# Substitutions in an antibody Fv against the copper resistance protein CopZ

The target is CopZ from Pseudomonadota: MPTFDVRGMTCGHCVKAVTASIHELDPAARVDVDLAGGVVKVESDRPAEAIANAIVEAGYEARPVS

The starting Fv is: VH: EVKLEESGGGLVQPGGSLKLSCAASGFTLNDYFMSWVRQTPDKRLELVAATFSGGDLTYYPDSVKGRFTISRDRAKNTLYLQMSSLKSEDTAMYYCTRSEPHSPAPYAYWGQGTLVTVSA VL: DIVMTQSQKFMSTSVGDRVTVTCKASQNVLNILAWYQQKPGQSPKGLIYSATNRYSGVPDRFIGSGSGTDFTLTISNVQSGDLAEYFCQQDYSEHDTFGAGTKLELK

This is the structural model for those sequences.
Amino acid sequence: MPTFDVRGMTCGHCVKAVTASIHELDPAARVDVDLAGGVVKVESDRPAEAIANAIVEAGYEARPVS
Amino acid sequence: EVKLEESGGGLVQPGGSLKLSCAASGFTLNDYFMSWVRQTPDKRLELVAATFSGGDLTYYPDSVKGRFTISRDRAKNTLYLQMSSLKSEDTAMYYCTRSEPHSPAPYAYWGQGTLVTVSA
Amino acid sequence: DIVMTQSQKFMSTSVGDRVTVTCKASQNVLNILAWYQQKPGQSPKGLIYSATNRYSGVPDRFIGSGSGTDFTLTISNVQSGDLAEYFCQQDYSEHDTFGAGTKLELK
Repeated sequence: MPTFDVRGMTCGHCVKAVTASIHELDPAARVDVDLAGGVVKVESDRPAEAIANAIVEAGYEARPVS
Repeated sequence: EVKLEESGGGLVQPGGSLKLSCAASGFTLNDYFMSWVRQTPDKRLELVAATFSGGDLTYYPDSVKGRFTISRDRAKNTLYLQMSSLKSEDTAMYYCTRSEPHSPAPYAYWGQGTLVTVSA
Repeated sequence: DIVMTQSQKFMSTSVGDRVTVTCKASQNVLNILAWYQQKPGQSPKGLIYSATNRYSGVPDRFIGSGSGTDFTLTISNVQSGDLAEYFCQQDYSEHDTFGAGTKLELK
């Protein structure tokens, strides 16, 4: 299950933008966000790189952690 | 001064179409997250469309997906909601809202709303 | 969908009182919870975001608290202008959702 270190995500509706981009890639994904820690955990069968690219397209920096 | 002014609401029959407008002033509309939120007669609030700054990303809940389209006109600094295949459950006050992409406060600005009534 | 439950539809109060409005999420939404005020004939207005932070211009008598699934909005020293409907909203999921509202009425 990919986990991402996400930079620049400082707001609740920022979470919405990130979640929307991940759901455009995988509509069935479950997205768990620690806004204070800047960590996003994604339950998805898609590759971690694809999920990271989706987060970057939403306007945030993303780095896979596991 | 940030101002959002909705228009285009009215009475329409089921199956009909309407296009709502939200004129924005005091800011450049394309720099912000913009949304349409509706309030049904029983006072329930529901997000029905969102668009995010700098990209083509949109969001629609399943209740309106395929029937509603959010868009912007950068030259007029105006947000739109194109509604089609309208149903009685779409009857609501429709609000234009602005959210800050870098602020944790959602729906920071609301317009006055425009009423859509779908009735036979 | 995440269901937001405001178990009290109406609350009676008097000017000067302290009142607490509750909101429960059907699953963990962390602290990503907002409160809105809607006065009769007006559009909603943001009060609290991130469970505890006030929007600009909101008086400090509006106090948000809670995390996870259980949240409260406390209004101390209620003013006549606070007689309104109050909605909670989770902004955790892509499909954000609102509570059905709690209407604060004068006794």

Binder residues carry H: for the heavy chain or L: for the light chain, and residues without a prefix, such as histidine H13, belong to CopZ. Numbering runs sequentially along each chain rather than by an antibody scheme. Every binding verdict here, like every structure, comes from computation, not measurement.

The site centres on the helix running from G12 to E24, with T10 and C11 in the loop before it and L35 and Y60 nearby. In the starting model, the heavy chain lies against H13, K16, A17 and A20. The light chain touches G12, T19 and L35, and forms salt bridges to K16 through L:D91 and L:D96.

## Trial 1: H:F33L + H:P106W + L:L30I + L:D91P

H:F33 rests on H13 and A17, H:P106 grazes H13, and L:L30 has no lasting contact. L:D91 touches G12, hydrogen-bonds to the H13 backbone and pairs with K16.

This combination is expected to weaken binding, so the starting design stays. The variant cannot be placed reliably on CopZ. Proline at L:91 removes a charge and constrains the backbone, making it a plausible culprit, but the other substitutions could contribute.

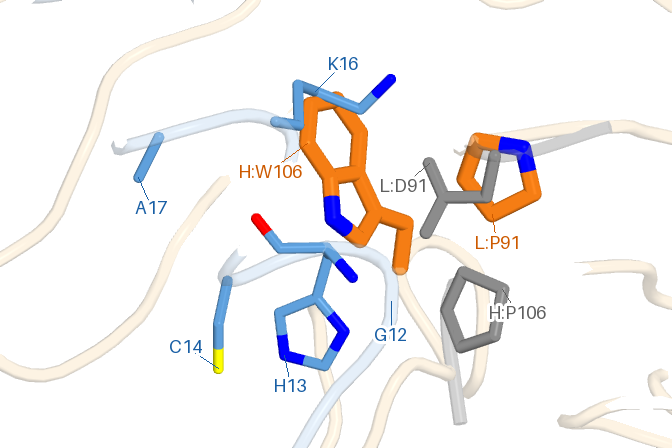
L:D91P and H:P106W are laid onto the earlier pose near G12, H13 and K16, with old side chains gray, new ones orange and target residues blue. Dashes in these pictures mark polar contacts in a single prediction; the discussion ignores those that don't recur across predictions.

## Trial 2: L:Y92R

L:Y92, in CDR-L3, only brushes V15 and V33. The predicted verdict on this variant is an equivalent binder, and it is not kept.

Arginine lightly touches G12, V15, D34 and L35. Elsewhere, H:H102 meets Y60 and L:D91 gains a hydrogen bond to the G12 backbone. No salt bridge forms with D34, which may be why the added charge brings little.

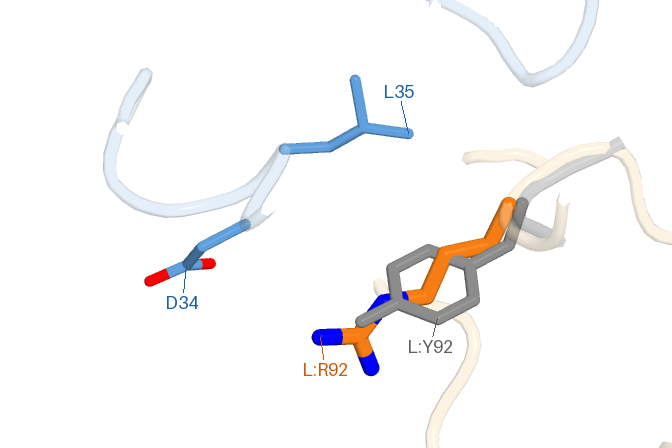
L:Y92R is shown near D34 and L35, with the old binder laid onto the new pose.

## Trial 3: H:L57I + L:D91N + L:Y92H + L:E94S

H:L57 skims S21 and E24, and L:Y92 skims V15 and V33. L:D91 engages G12, H13 and K16, while L:E94 lies against T19. Predicted affinity stays about the same, so the starting design remains.

H:I57 packs against A20, S21, E57 and A58, L:S94 meets V15 and K16, and L:H92 stays peripheral. L:N91 hydrogen-bonds to K16 and, backbone to backbone, to G12. Other heavy-chain contacts form at H13 and K16, while H:F52 loses A20 and H:S103 loses H13. Gains may offset losses, and the L:91 salt bridge appears dispensable in this setting.

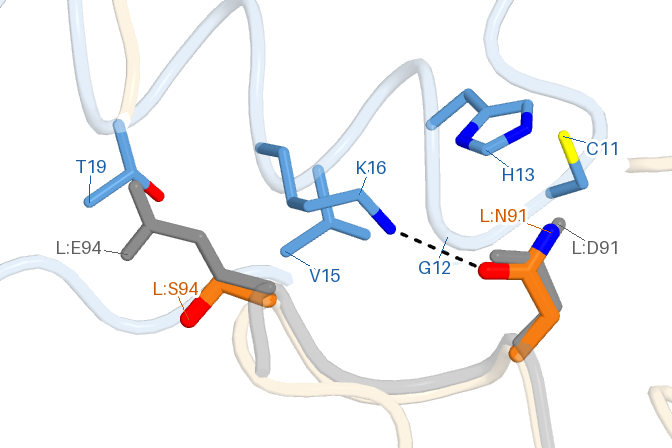
L:D91N and L:E94S are shown near G12, V15, K16 and T19, with the old binder laid onto the new pose.

## Trial 4: H:F52Y

H:F52, in CDR-H2, lies across K16, A17 and A20. Given H:F52Y, the variant is expected to roughly equal the best design so far in binding CopZ, and it is not adopted.

Its pose is too uncertain to assign contacts. Keeping the aromatic ring may be what makes the change tolerable.

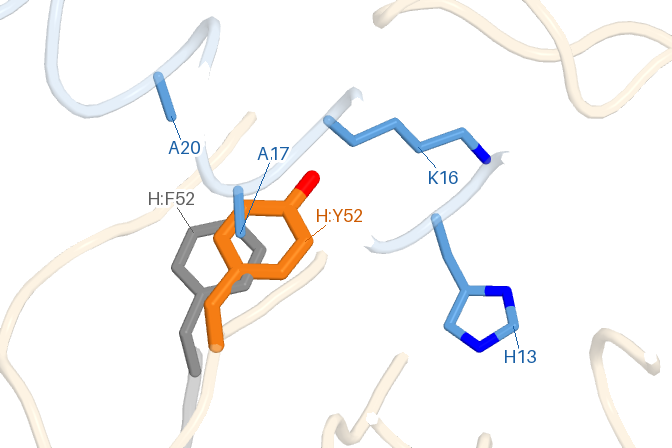
H:F52Y is shown beside H13, K16, A17 and A20.

## Trial 5: H:F33W

H:F33, in CDR-H1, sits against H13 and A17. In summary, the prediction for H:F33W is a large improvement, and this becomes the best design so far.

Tryptophan touches the same residues, but its surroundings change. H:Y107 gains a hydrogen bond to H13, and H:H102 packs against and hydrogen-bonds to Y60. H:F52 lets go of A20, and H:S103 loses its backbone bond to H13. The larger ring probably fills the space against the helix better and helps CDR-H3 settle differently.

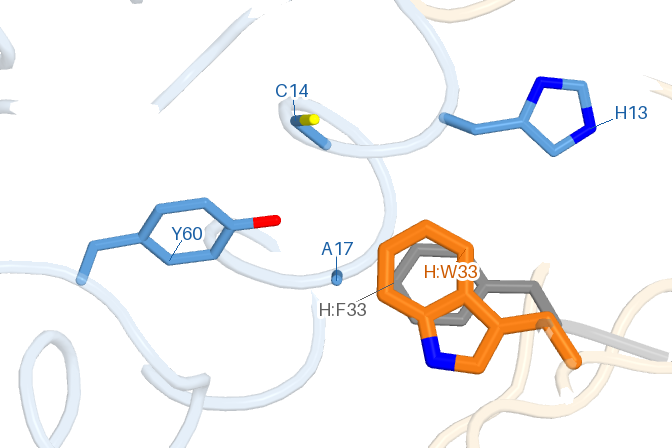
H:F33W is shown with H13, C14, A17 and Y60.

## Trial 6: H:S103G + H:Y107L + L:I32L + L:D96S

H:S103 now grazes T10 and C11, while H:Y107 packs against and hydrogen-bonds to H13. L:I32 covers C11 and L35, and L:D96 pairs with K16.

These substitutions are expected to weaken binding greatly and are dropped. No dependable pose emerges. Leucine cannot reproduce the tyrosine's hydrogen bond, nor serine the salt bridge, so the hold on both H13 and K16 may suffer.

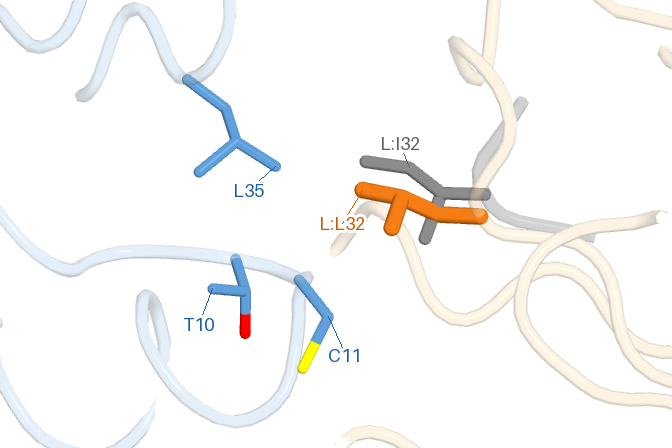
L:I32L is laid onto the earlier pose beside T10, C11 and L35.

## Trial 7: H:F52I + H:T58A + L:D91Q + L:Y92W

H:F52 contacts K16 and A17, H:T58 brushes A20, and L:Y92 now rests on L35. L:D91 engages C11 through H13 and pairs with K16.

Predicted affinity goes down sharply, and the set is discarded. With no trustworthy pose, the cause is open. Glutamine may be too long for a spot that accepted asparagine, or losing the ring at H:52 may matter more.

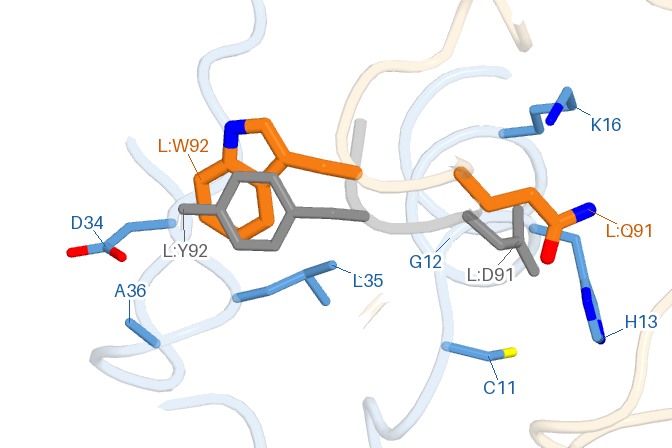
L:D91Q and L:Y92W are shown near G12, H13, K16 and L35.

## Trial 8: H:S99F

H:S99, in CDR-H3, makes no consistent contact with CopZ. With H:S99F, the variant is expected to fall far short of the best design so far in binding, and it is set aside.

Phenylalanine reaches H13, but the pose shifts. H:Y107 loses its packing and hydrogen bond with H13, and H:H102 loses its bond to Y60, although H:S103 regains its backbone bond to H13. In this loop, the new ring seems to displace more useful interactions than it adds.

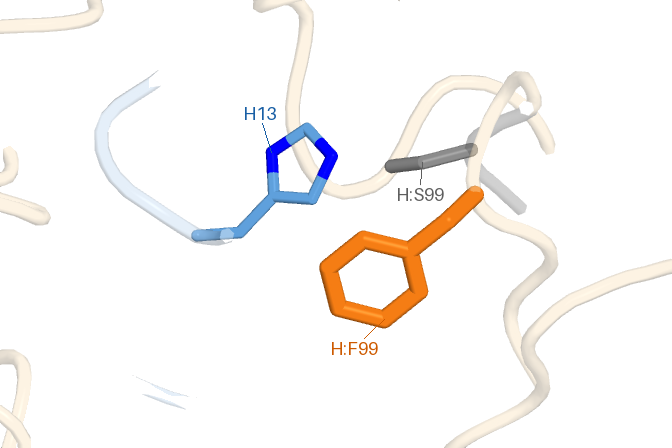
H:S99F is shown next to H13.

## Trial 9: H:L57V

H:L57, in CDR-H2, now lies along A20, S21 and E24. The prediction for H:L57V amounts to a setback, so leucine stays.

Valine keeps only A20. It is probably too short to reach farther along the helix, even though it is similarly hydrophobic.

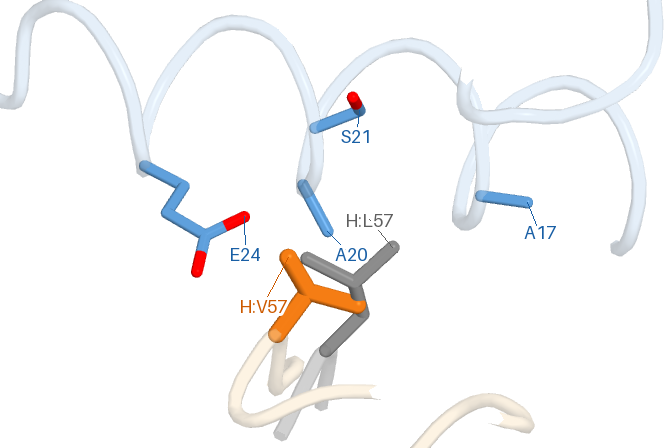
H:L57V is shown beside A17, A20, S21 and E24.

## Trial 10: H:L57E + H:Y59I + L:Y92I + L:D96S

H:L57 covers A20, S21 and E24, and L:Y92 touches L35. H:Y59 leans on K16, which also pairs with L:D96.

The combination is expected to weaken binding severely and is not kept. The binder's placement is unresolved. Glutamate at H:57 could repel E24, while K16 stands to lose an aromatic neighbour and a countercharge, but these effects cannot be separated.

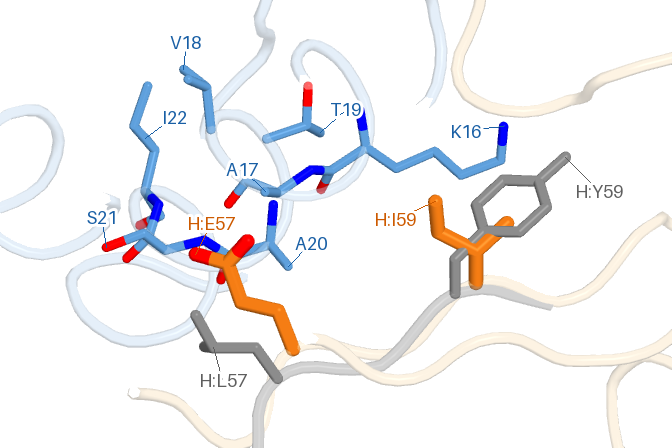
H:L57E and H:Y59I are laid onto the earlier pose near K16, A20 and S21.

## Trial 11: H:G55R + H:S99F + H:A105G + H:P106G

H:G55, H:S99 and H:A105 have no persistent target contacts, and H:P106 just reaches H13. The computed verdict is an improved binder, and the whole set joins H:F33W in the best design so far.

H:R55 hydrogen-bonds to S21 and forms a salt bridge with E24. H:F99 packs against C11 and H13, this time without costing H:Y107 its contacts. H:W33 gains C14, H:P101 gains a backbone hydrogen bond to T10, and H:H102 leaves Y60.

Neither glycine holds on to CopZ, but they may give CDR-H3 room for the phenylalanine that hurt on its own. Alternatively, the arginine may outweigh a remaining penalty. No variant isolates the source of the gain.

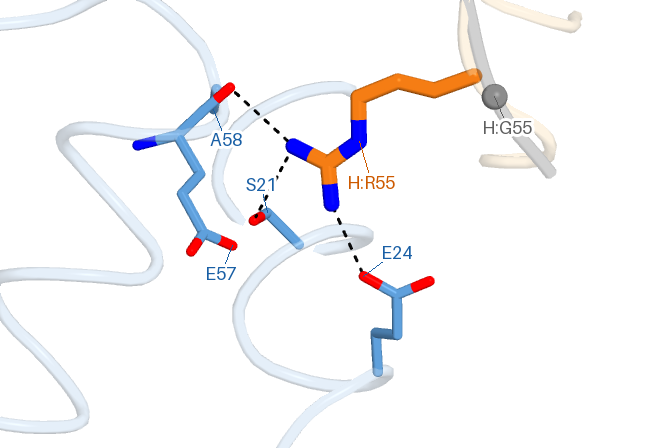
H:G55R is shown with S21, E24, E57 and A58.

## Trial 12: H:P101T + H:H102T + L:I32N + L:E94M

H:P101 makes a backbone bond to T10, which H:H102 brushes. L:I32 covers C11 and L35. L:E94 lies against V15, K16 and T19, with a backbone hydrogen bond to K16.

Predicted affinity drops steeply, and the variant is rejected. It yields no reliable pose. Asparagine may suit the hydrophobic C11 and L35 patch poorly, and replacing proline may loosen CDR-H3.

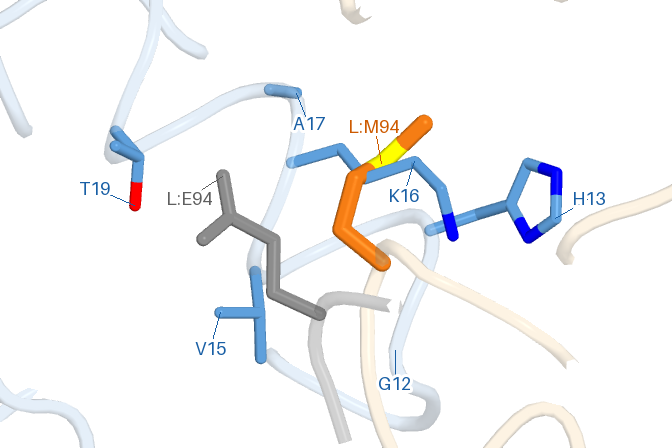
L:E94M is laid onto the earlier pose near V15, K16 and T19.

## Trial 13: H:W33I + H:Y59E + H:Y107L + L:E94Y

H:W33 contacts H13 and C14, and H:Y107 also holds H13. H:Y59 rests on K16, while L:E94 spans V15, K16 and T19.

Given these substitutions, binding is expected to fall well below that of the best design so far, which stands. The new contacts cannot be read with confidence. Stripping aromatic rings from around H13 and K16 is a likely cause, though no single loss can be blamed.

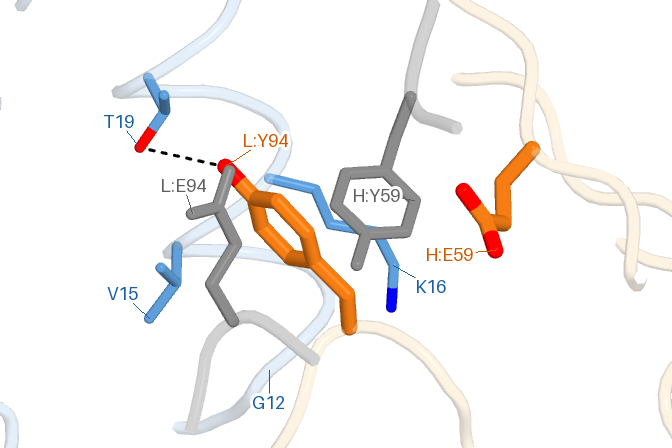
L:E94Y and H:Y59E are shown near G12, V15, K16 and T19.

## Trial 14: H:F52L + H:L57A + L:S93G + L:E94V

H:F52 covers K16 and A17, and H:L57 continues along A20, S21 and E24. L:S93 grazes G12 and K16, and L:E94 contacts V15, K16 and T19. Overall, the prediction is a major setback, and nothing is carried forward.

H:L52 keeps only A17, and H:A57 scarcely reaches A20 and E24. L:V94 loses T19 but retains the backbone bond to K16, while L:G93 behaves much like serine. Also lost are the packing of framework residue H:L47 on K16 and the bonds from H:P101 to T10 and H:Y107 to H13. Smaller side chains apparently loosen the fit across the site.

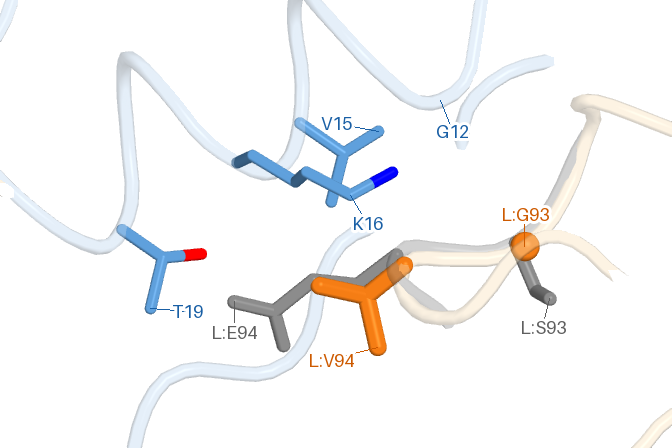
L:E94V and L:S93G are shown beside G12, V15, K16 and T19.

## Trial 15: H:P101S

H:P101, in CDR-H3, meets T10 through a backbone hydrogen bond. H:P101S is expected to weaken binding greatly, so proline stays.

No convincing pose is found. Serine could in principle make the same backbone bond, which suggests that proline's value lies in shaping the loop. Losing it may also have contributed to the result of trial 12.

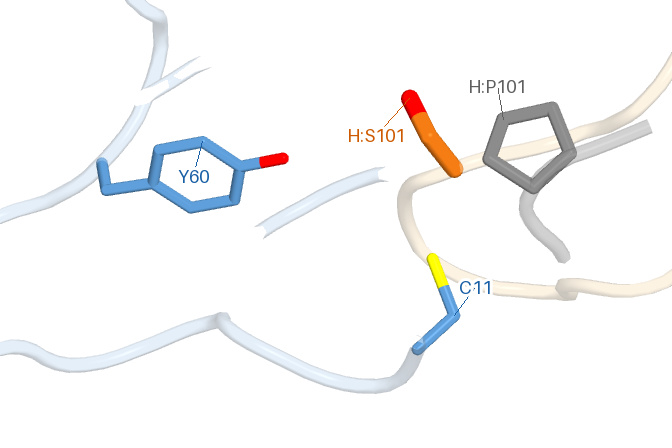
H:P101S is shown with C11 and Y60.

## Trial 16: H:G54E

H:G54 sits beside H:R55 in CDR-H2, with no stable target contact. The modelled verdict is an equivalent binder, and the substitution is not retained.

Glutamate finds no steady partner either, and presumably faces solvent.

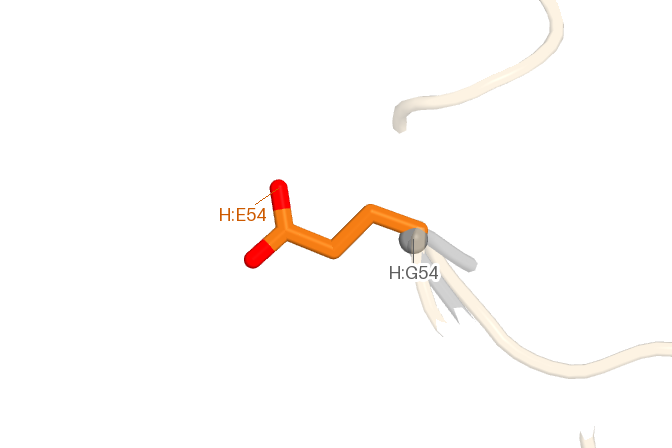
H:G54E is shown with no target residue close enough to draw.

## Trial 17: H:N30S

H:N30, in CDR-H1, has no sustained contact with CopZ. Predicted affinity is essentially unchanged, and asparagine stays.

Serine also remains off the interface, which likely explains why this small polar swap matters little.

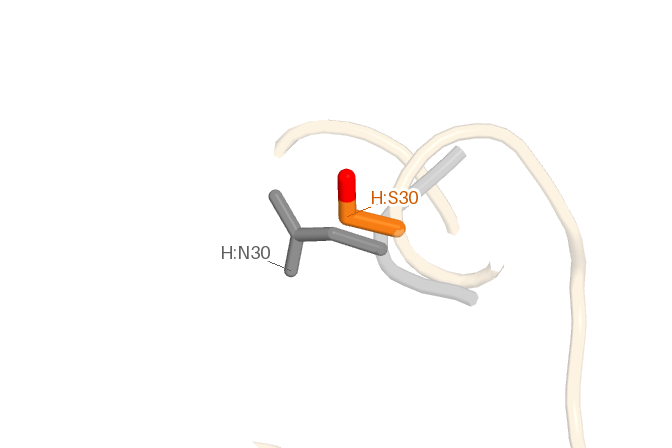
H:N30S is shown without target residues, as none lies near enough.

## The resulting design and what CopZ wants

The overall best is the design from trial 11, carrying H:F33W + H:G55R + H:S99F + H:A105G + H:P106G. It is predicted to bind far better than the start, with moderate confidence in the modelled interface.

Its sequence is: VH: EVKLEESGGGLVQPGGSLKLSCAASGFTLNDYWMSWVRQTPDKRLELVAATFSGRDLTYYPDSVKGRFTISRDRAKNTLYLQMSSLKSEDTAMYYCTRFEPHSPGGYAYWGQGTLVTVSA VL: DIVMTQSQKFMSTSVGDRVTVTCKASQNVLNILAWYQQKPGQSPKGLIYSATNRYSGVPDRFIGSGSGTDFTLTISNVQSGDLAEYFCQQDYSEHDTFGAGTKLELK

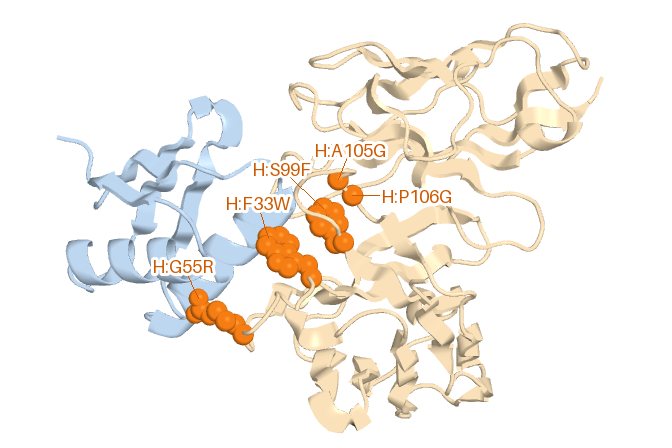
The whole final complex is shown with CopZ pale blue, the binder pale orange and side chains that differ from the start as orange spheres.

The predictions favor aromatic side chains around H13. Tryptophan at H:33 has the clearest support, alongside a tyrosine at H:107 that can both pack and hydrogen-bond. Phenylalanine at H:99 is favored only as part of the set with H:R55, H:G105 and H:G106. Proline at H:101 appears to keep CDR-H3 suitably shaped near T10.

Around K16, they favor acidic partners at L:91 and L:96, with packing from H:F52, H:Y59 and L:E94. This evidence comes mostly from combined substitutions, and asparagine at L:91 and tyrosine at H:52 look tolerable in the settings tried. Farther along the helix, the preferred design has leucine at H:57 reaching from A20 to E24, and arginine at H:55 pairing with E24. On the other flank, hydrophobic L:I32 covers C11 and L35.

The predictions argue against shortening H:57, replacing H:P101, or adding phenylalanine at H:99 alone. They also disfavor combinations that strip rings from around H13 and K16 or remove the charge at L:96. The changes tried at H:30 and H:54, away from the target, offer no predicted gain.